Mutating a nanobody against the ribosomal silencing factor RsfS

The target was RsfS from Synergistales, a bacterial protein that keeps the ribosomal subunits from joining. Its site combined a strand surface, a helical region and neighboring loops, with both hydrophobic and charged side chains.

Target sequence: MRTSKSADFSKIVDILSDRHGGKIAVISLAGQSTIADHFVLVTAKSDIHMRTLKDYVTDYLEEQEISYSVEGENSRLWILIDAKDVVVNIFSRKGREFYRLESIWADAPIEYFGGEESEEGADI

Starting nanobody: QVQLQESGGGLVQAGSSLRLACAATGSISSIINMGWYRQAPGKQRGMVAIIYSDGSTDYADSVKGRFTISRDNAKNTVYLQMNSLKPEDTATYYCHARQLVREDGRLYYANYWGQGTQVTVSS

Computed backbone of the complex, before any changes:
């Protein structure tokens, strides 16, 4: 049982933003669900970009010695990285719109980072 | 676990209506969406209609304006009202639910399917 170290969702947001992840959101689940404390959502531009974002997040978790597992690694729509207290959800644009993960907990606070669609294609 | 039971299928003439029902039982918290999919012989299973936790919906283009998905939360039942049926609507209709599940410490998303109900539309 891993009880001593949790992923820092603010650091994960920084990693995703630095690697050009789009429509980054954090859902705070306190009082809504016990499955995690925070859900981080990000939209990738391509299948390759999905894997890139996944790898950067898992590299951070490994560097911090935080246990995690990956669901949907072969998906072109939705990759889920379960780091227990923090769950990172990497979507294609189609997957983000299809699953609407923001809608599961209607009353949960959501904070957005990196802006809307107008920032989707900005190169470095 | 979620268990899905469909009802309401049958043989009807073109232009008729049918109402499908899908009752969900078991552990139904953290449902991402529920919906109806259909599969005609020789085709892949395709989306027909989806309803989300916030009540928003999506429809396949081929059924927009003719089919309506709805949910009765008191009965944990999702309905598909199918109006103006066409022979092209002939298929097996499957209820589907997608759920976030934490089981034995592992979080994953699971898909549940009903056994299917046949809808046959004759000309």

All structures and outcomes here came from computational prediction, and none was tested experimentally. Numbering runs sequentially along each chain and follows no antibody scheme. Each step mutated the running best, initially the starting nanobody, and was compared with it.

1. Tyrosine 52 was changed to valine and tyrosine 109 to methionine. In CDR2, Tyr52 had rested on target Phe98, Tyr99 and Arg100 and hydrogen-bonded to the Phe98 backbone. In CDR3, Tyr109 had lain against target Glu71, Trp78 and Leu80 and hydrogen-bonded to the Trp78 backbone. The pair was predicted to be deleterious. Val52 reached only Arg100 and Met109 only Trp78, so lost packing and hydrogen bonds at either position could have been responsible.

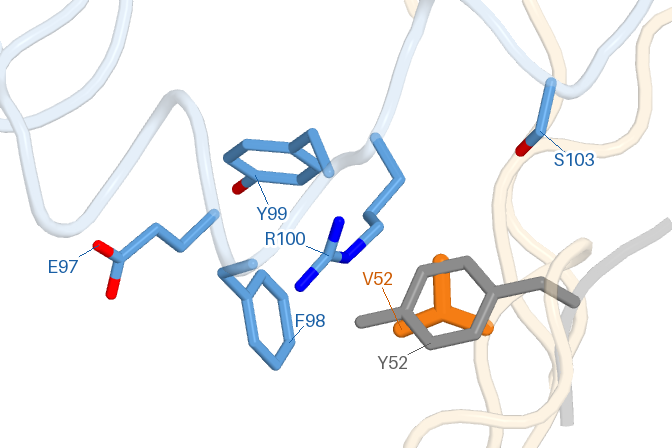
Tyrosine 52 to valine near target Phe98, Tyr99 and Arg100, with the old side chain gray, the new one orange and target residues blue. Dashes in these pictures mark polar contacts in a single prediction; the text goes by what most predictions agree on, which may be fewer bonds.

2. Tyrosine 109 alone was changed to phenylalanine, removing the hydroxyl from the ring beside target Glu71, Trp78 and Leu80. This came out far behind in the prediction. Phe109 touched only Trp78 and made no hydrogen bond, suggesting that the hydroxyl anchored the ring.

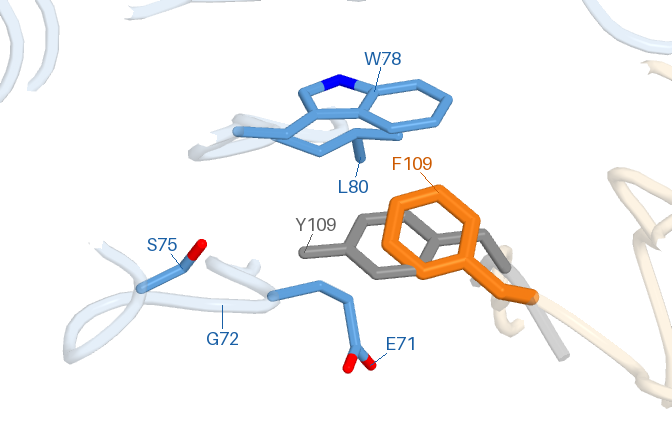
Tyrosine 109 to phenylalanine near target Glu71, Trp78 and Leu80.

3. Aspartate 58 became tyrosine and arginine 98 became leucine. Asp58 in CDR2 had formed a salt bridge with target Arg100, and Arg98 in CDR3 had leaned on target Tyr99. The combination was predicted to be beneficial and became the running best. Tyr58 only grazed Arg100, while Leu98 kept the Tyr99 contact. An uncharged side chain may have suited that aromatic neighbor better, but neither mutation was tested alone.

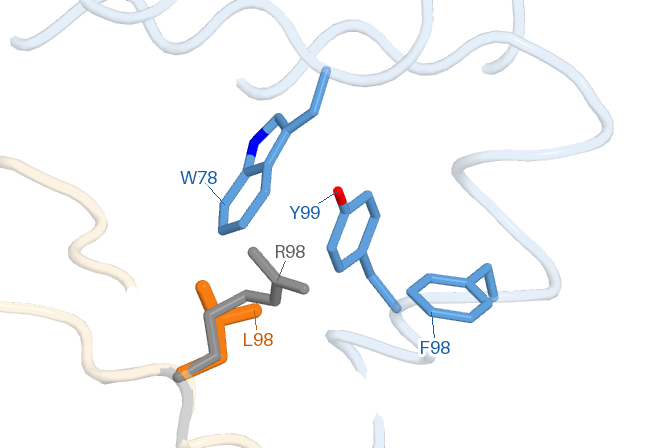
Arginine 98 to leucine near target Trp78, Phe98 and Tyr99.

4. Serine 56 in CDR2, hydrogen-bonded to target Arg100, was changed to arginine. The prediction put this variant behind. Arg56 bonded to the backbone of target Glu97 but lay against Arg100, where repulsion between positive charges probably outweighed the gain.

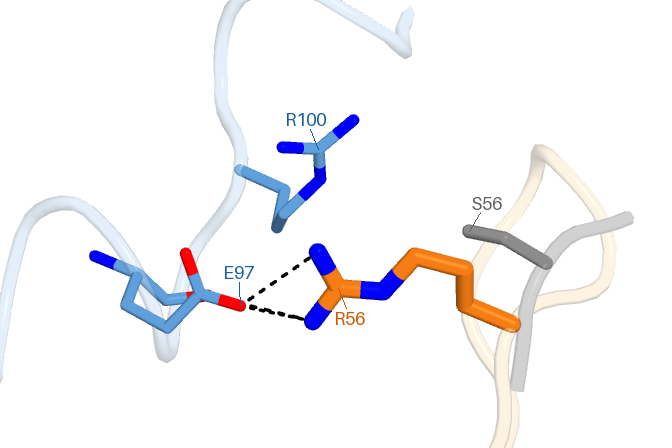
Serine 56 to arginine near target Glu97 and Arg100.

5. Isoleucine 50 was changed to lysine and tyrosine 52 to leucine. Both CDR2 residues had touched target Phe98, with Tyr52 also covering Tyr99 and Arg100. Together the mutations were predicted to destabilize the complex greatly. Lys50 hydrogen-bonded to the Phe98 backbone, but Leu52 retained only Arg100. The missing ring or the new charge beside a hydrophobic residue could explain the loss.

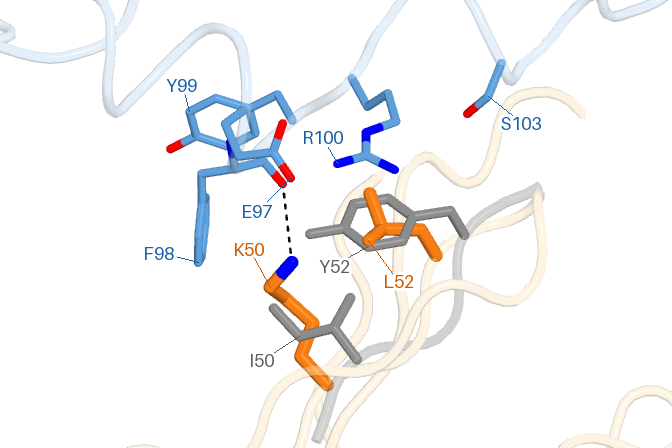
Isoleucine 50 to lysine and tyrosine 52 to leucine near target Phe98, Tyr99 and Arg100.

6. Serine 56 was changed to alanine, removing the hydroxyl that bonded to target Arg100. The mutation was predicted to be neutral and was not kept. Ala56 scarcely reached Arg100, which gained a salt bridge with nanobody Asp54. The serine's bond therefore seemed dispensable or easily replaced.

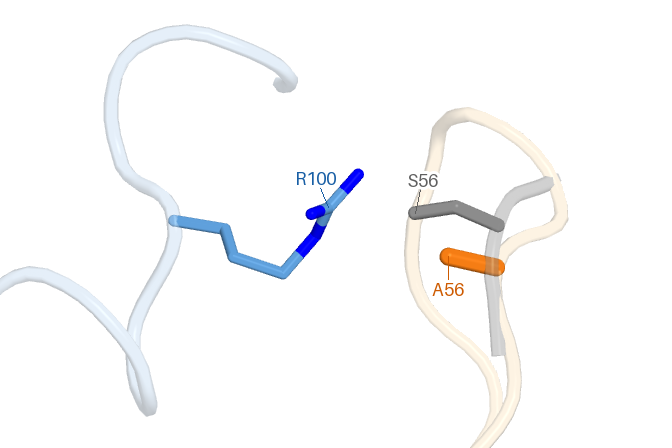
Serine 56 to alanine near target Arg100.

7. In CDR3, arginine 106 became aspartate and tyrosine 109 became phenylalanine. They had hydrogen-bonded to the backbones of target Val70 and Trp78, respectively. This pair came out behind in the prediction. Asp106 only brushed target Lys84, and Phe109 still touched Trp78 and Leu80, but both bonds vanished. Nanobody Leu107 also lost its backbone bond to target Asp82, suggesting a loosened loop.

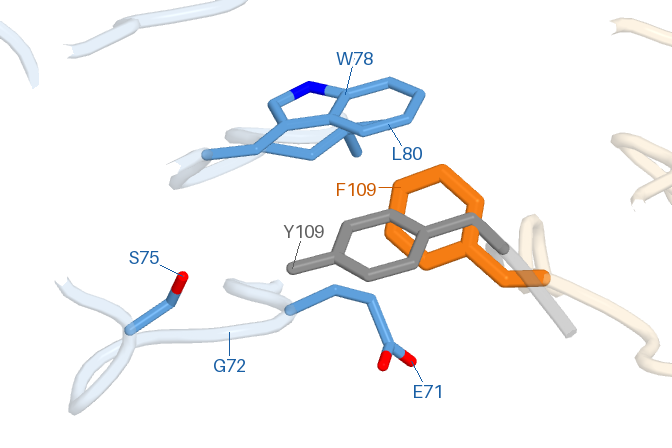
Tyrosine 109 to phenylalanine near target Glu71, Trp78 and Leu80.

8. Methionine 34 was changed to valine and aspartate 54 to glutamate. Met34 in CDR1 had no stable target contact, while Asp54 in CDR2 rested against target Ser103. Predicted to stabilize the complex, both mutations entered the running best. Glu54 added a hydrogen bond to Ser103, plausibly through its longer reach. Val34 remained out of contact, though an indirect contribution could not be excluded.

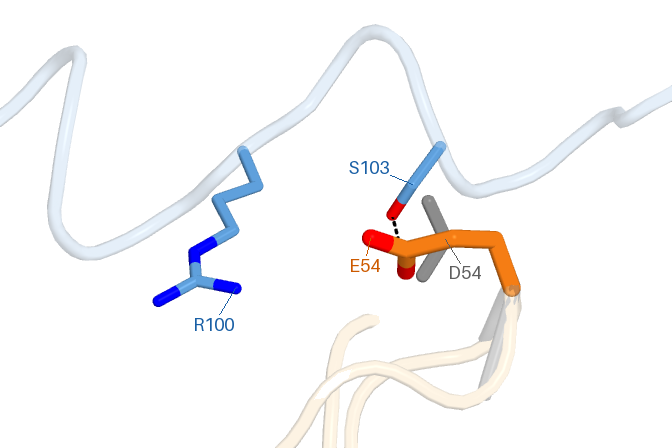
Aspartate 54 to glutamate near target Arg100 and Ser103.

9. Serine 53 became asparagine and leucine 100 became phenylalanine. Ser53 in CDR2 had touched target Ile104, and Leu100 in CDR3 had touched target Phe39 and Trp78. The predicted effect was neutral, so the running best stood. Asn53 bonded to the Ile104 backbone, and Phe100 additionally reached target Ile35, Leu80, Leu101, Ile104 and Trp105. The contacts did not explain why this brought no gain.

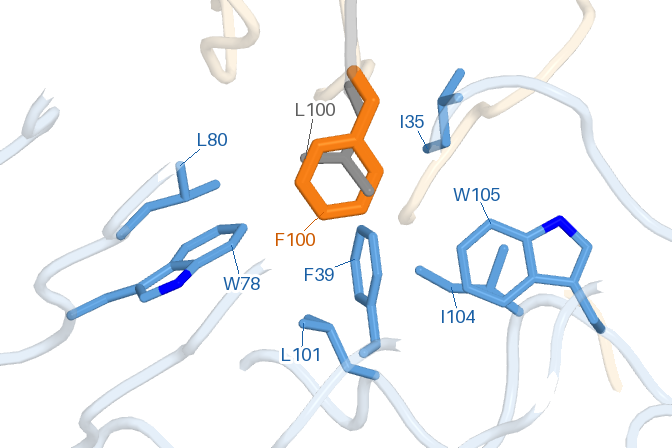
Leucine 100 to phenylalanine among target Ile35, Phe39, Trp78, Leu80, Ile104 and Trp105.

10. Arginine 102 was changed to tyrosine and tyrosine 109 to leucine. Arg102 in CDR3 had formed a salt bridge with target Asp82 and bonded to the Ile35 backbone, close to the like-charged Lys84. Tyr109 had held its place on target Trp78. The pair was predicted to be strongly deleterious. Tyr102 merely rested on Ile35, and Leu109 on Trp78. Losing the polar anchors at either position was a plausible cause.

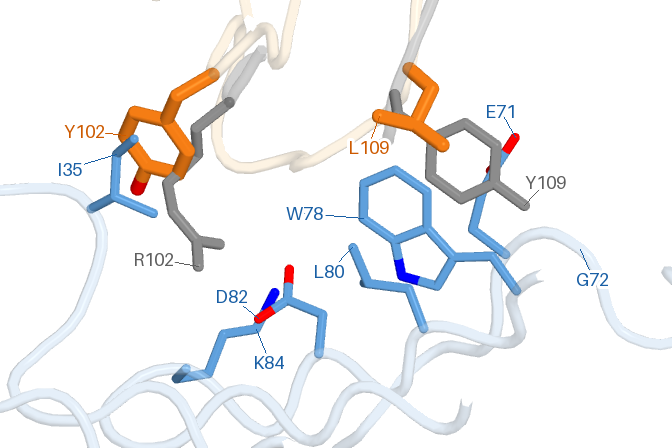
Arginine 102 to tyrosine and tyrosine 109 to leucine near target Ile35, Trp78 and Asp82.

11. Tyrosine 52 became lysine and tyrosine 109 became leucine, replacing the rings bonded to the backbones of target Phe98 and Trp78. The design fell far behind in the prediction. Lys52 bonded to the backbone of target Glu97 but brought a positive charge beside Arg100, and Leu109 again touched only Trp78. Repulsion may have compounded the lost packing.

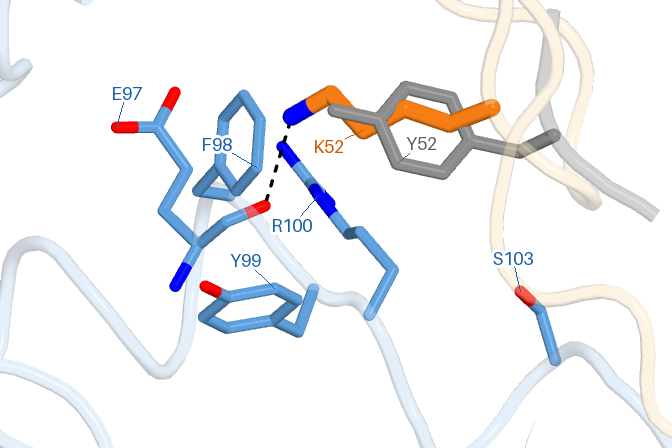
Tyrosine 52 to lysine near target Glu97, Phe98 and Arg100.

12. Serine 56, still bonded to target Arg100, was changed to asparagine. This came out ahead in the prediction and became the running best. Asn56 bonded instead to the backbone of target Ser103. Nanobody Tyr52 gained contacts with target Ser103 and Ile104, and framework Tyr37 met target Phe98 as nanobody Ile50 left it. The amide may have favored a better seating of CDR2.

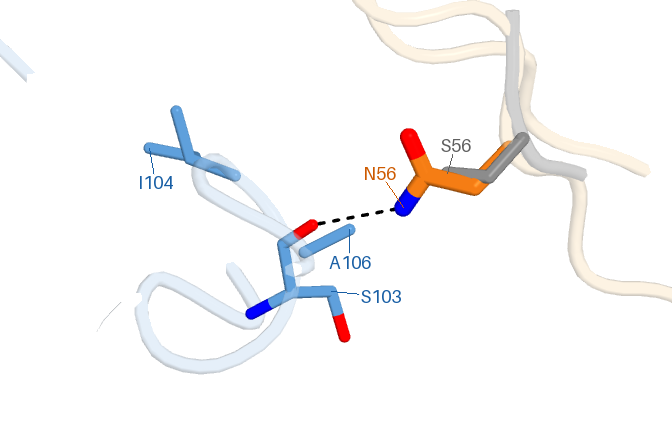
Serine 56 to asparagine near target Ser103, Ile104 and Ala106, with the old binder laid onto the new pose.

13. Tyrosine 58 was changed to tryptophan and leucine 107 to tyrosine. Tyr58 had rested on target Arg100. Leu107 in CDR3 had nestled among target Ile35, Phe39, Leu80, Asp82 and Val87, bonding through its backbone to Asp82. A large destabilization of the complex was predicted. The pose shifted and Trp58 made no lasting contact. Tyr107 gained a bond to target Asp37 but stopped packing against Ile35, Leu80 and Asp82. Either larger ring may have been too bulky.

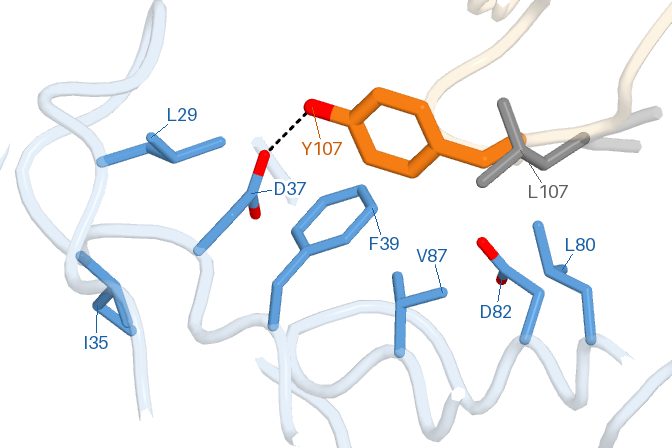
Leucine 107 to tyrosine near target Ile35, Asp37, Phe39, Leu80, Asp82 and Val87.

14. Asparagine 111 in CDR3, which touched and hydrogen-bonded to target Tyr99, was changed to leucine. This was predicted to be highly deleterious. Leu111 kept the contact without the bond, and nanobody Leu98 lost its hold on Tyr99. New hydrogen bonds elsewhere did not compensate, so the amide probably mattered more than side-chain size.

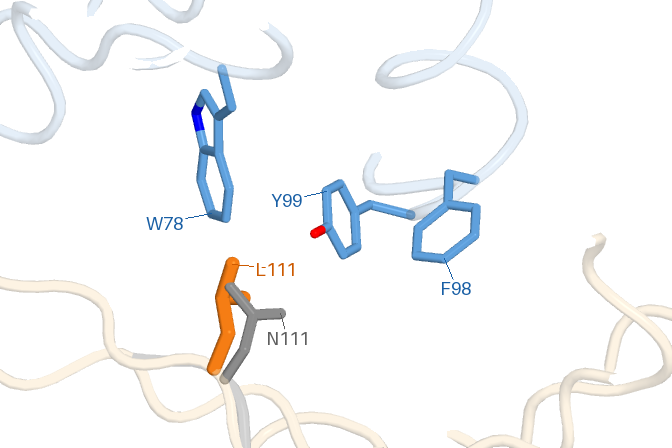
Asparagine 111 to leucine near target Trp78, Phe98 and Tyr99.

15. Leucine 100 became isoleucine and leucine 107 became phenylalanine. Both had touched target Ile35 and Phe39, with Leu100 also reaching Trp105 and Leu107 reaching Leu80, Asp82 and Val87. The prediction placed this pair far behind. No reliable binding arrangement emerged, so contacts could not explain the result. Crowding at position 107 would fit step 13, but remained a guess.

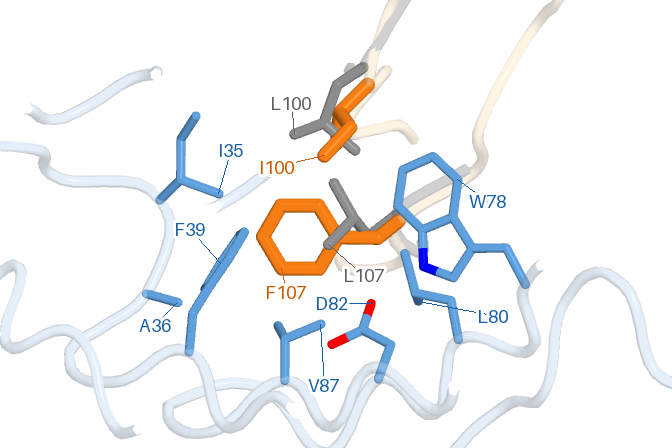
Leucine 100 to isoleucine and leucine 107 to phenylalanine near target Ile35, Phe39, Leu80 and Val87.

16. Tyrosine 109, still against target Glu71, Trp78 and Leu80, was changed to leucine on its own. The mutation was predicted to destabilize the complex severely. Leu109 touched only Trp78, and nanobody Arg106 and Leu107 lost their bonds to the backbones of target Val70 and Asp82. The tyrosine apparently steadied this stretch of CDR3, so its loss alone might have accounted for steps 10 and 11.

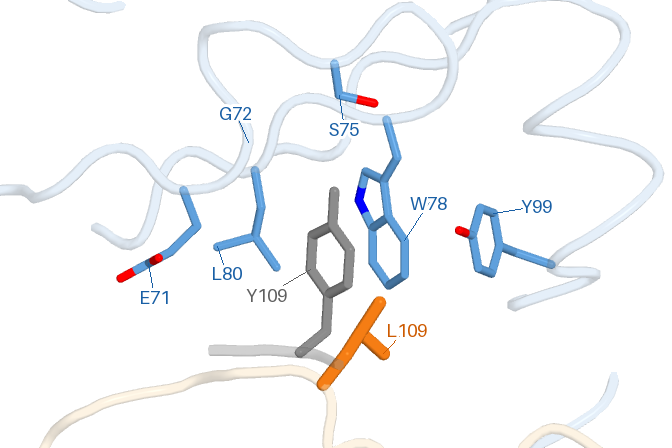
Tyrosine 109 to leucine near target Glu71, Trp78 and Leu80.

The best design overall came from step 12 and carried Val34, Glu54, Asn56, Tyr58 and Leu98. It came out far ahead of the start in the prediction, with a confidently modelled interface.

Final nanobody: QVQLQESGGGLVQAGSSLRLACAATGSISSIINVGWYRQAPGKQRGMVAIIYSEGNTYYADSVKGRFTISRDNAKNTVYLQMNSLKPEDTATYYCHALQLVREDGRLYYANYWGQGTQVTVSS

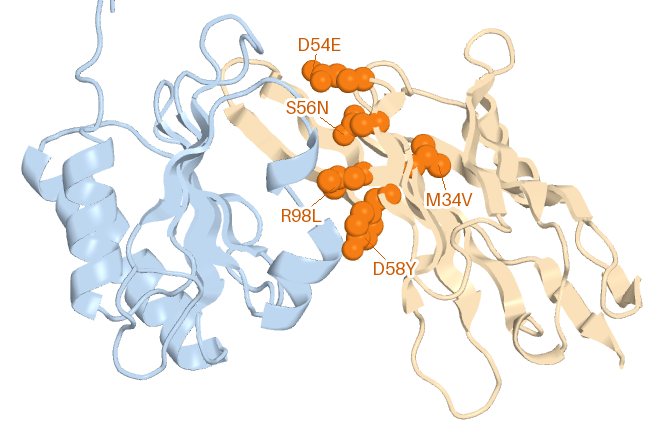
The final complex, with the target pale blue, the binder pale orange and side chains that differ from the start as orange spheres.

On the target's strand surface, the predictions favored tyrosine at nanobody position 109, with both ring and hydroxyl against target Trp78. They also favored keeping leucine 107 among target Ile35, Phe39, Leu80 and Val87, and arginines 102 and 106 by target Asp82 and Glu71, although these were only changed in pairs. Position 100 appeared to accept leucine or phenylalanine.

Along the helical region, they favored asparagine 111 bonded to target Tyr99 and asparagine 56 bonded to the backbone of target Ser103. Paired mutations also supported tyrosine 52, glutamate 54, tyrosine 58 and leucine 98. The changes to avoid, by these predictions, were positive charges beside target Arg100, purely hydrophobic replacements at 109 or 111 and, less certainly, aromatic bulk at 107.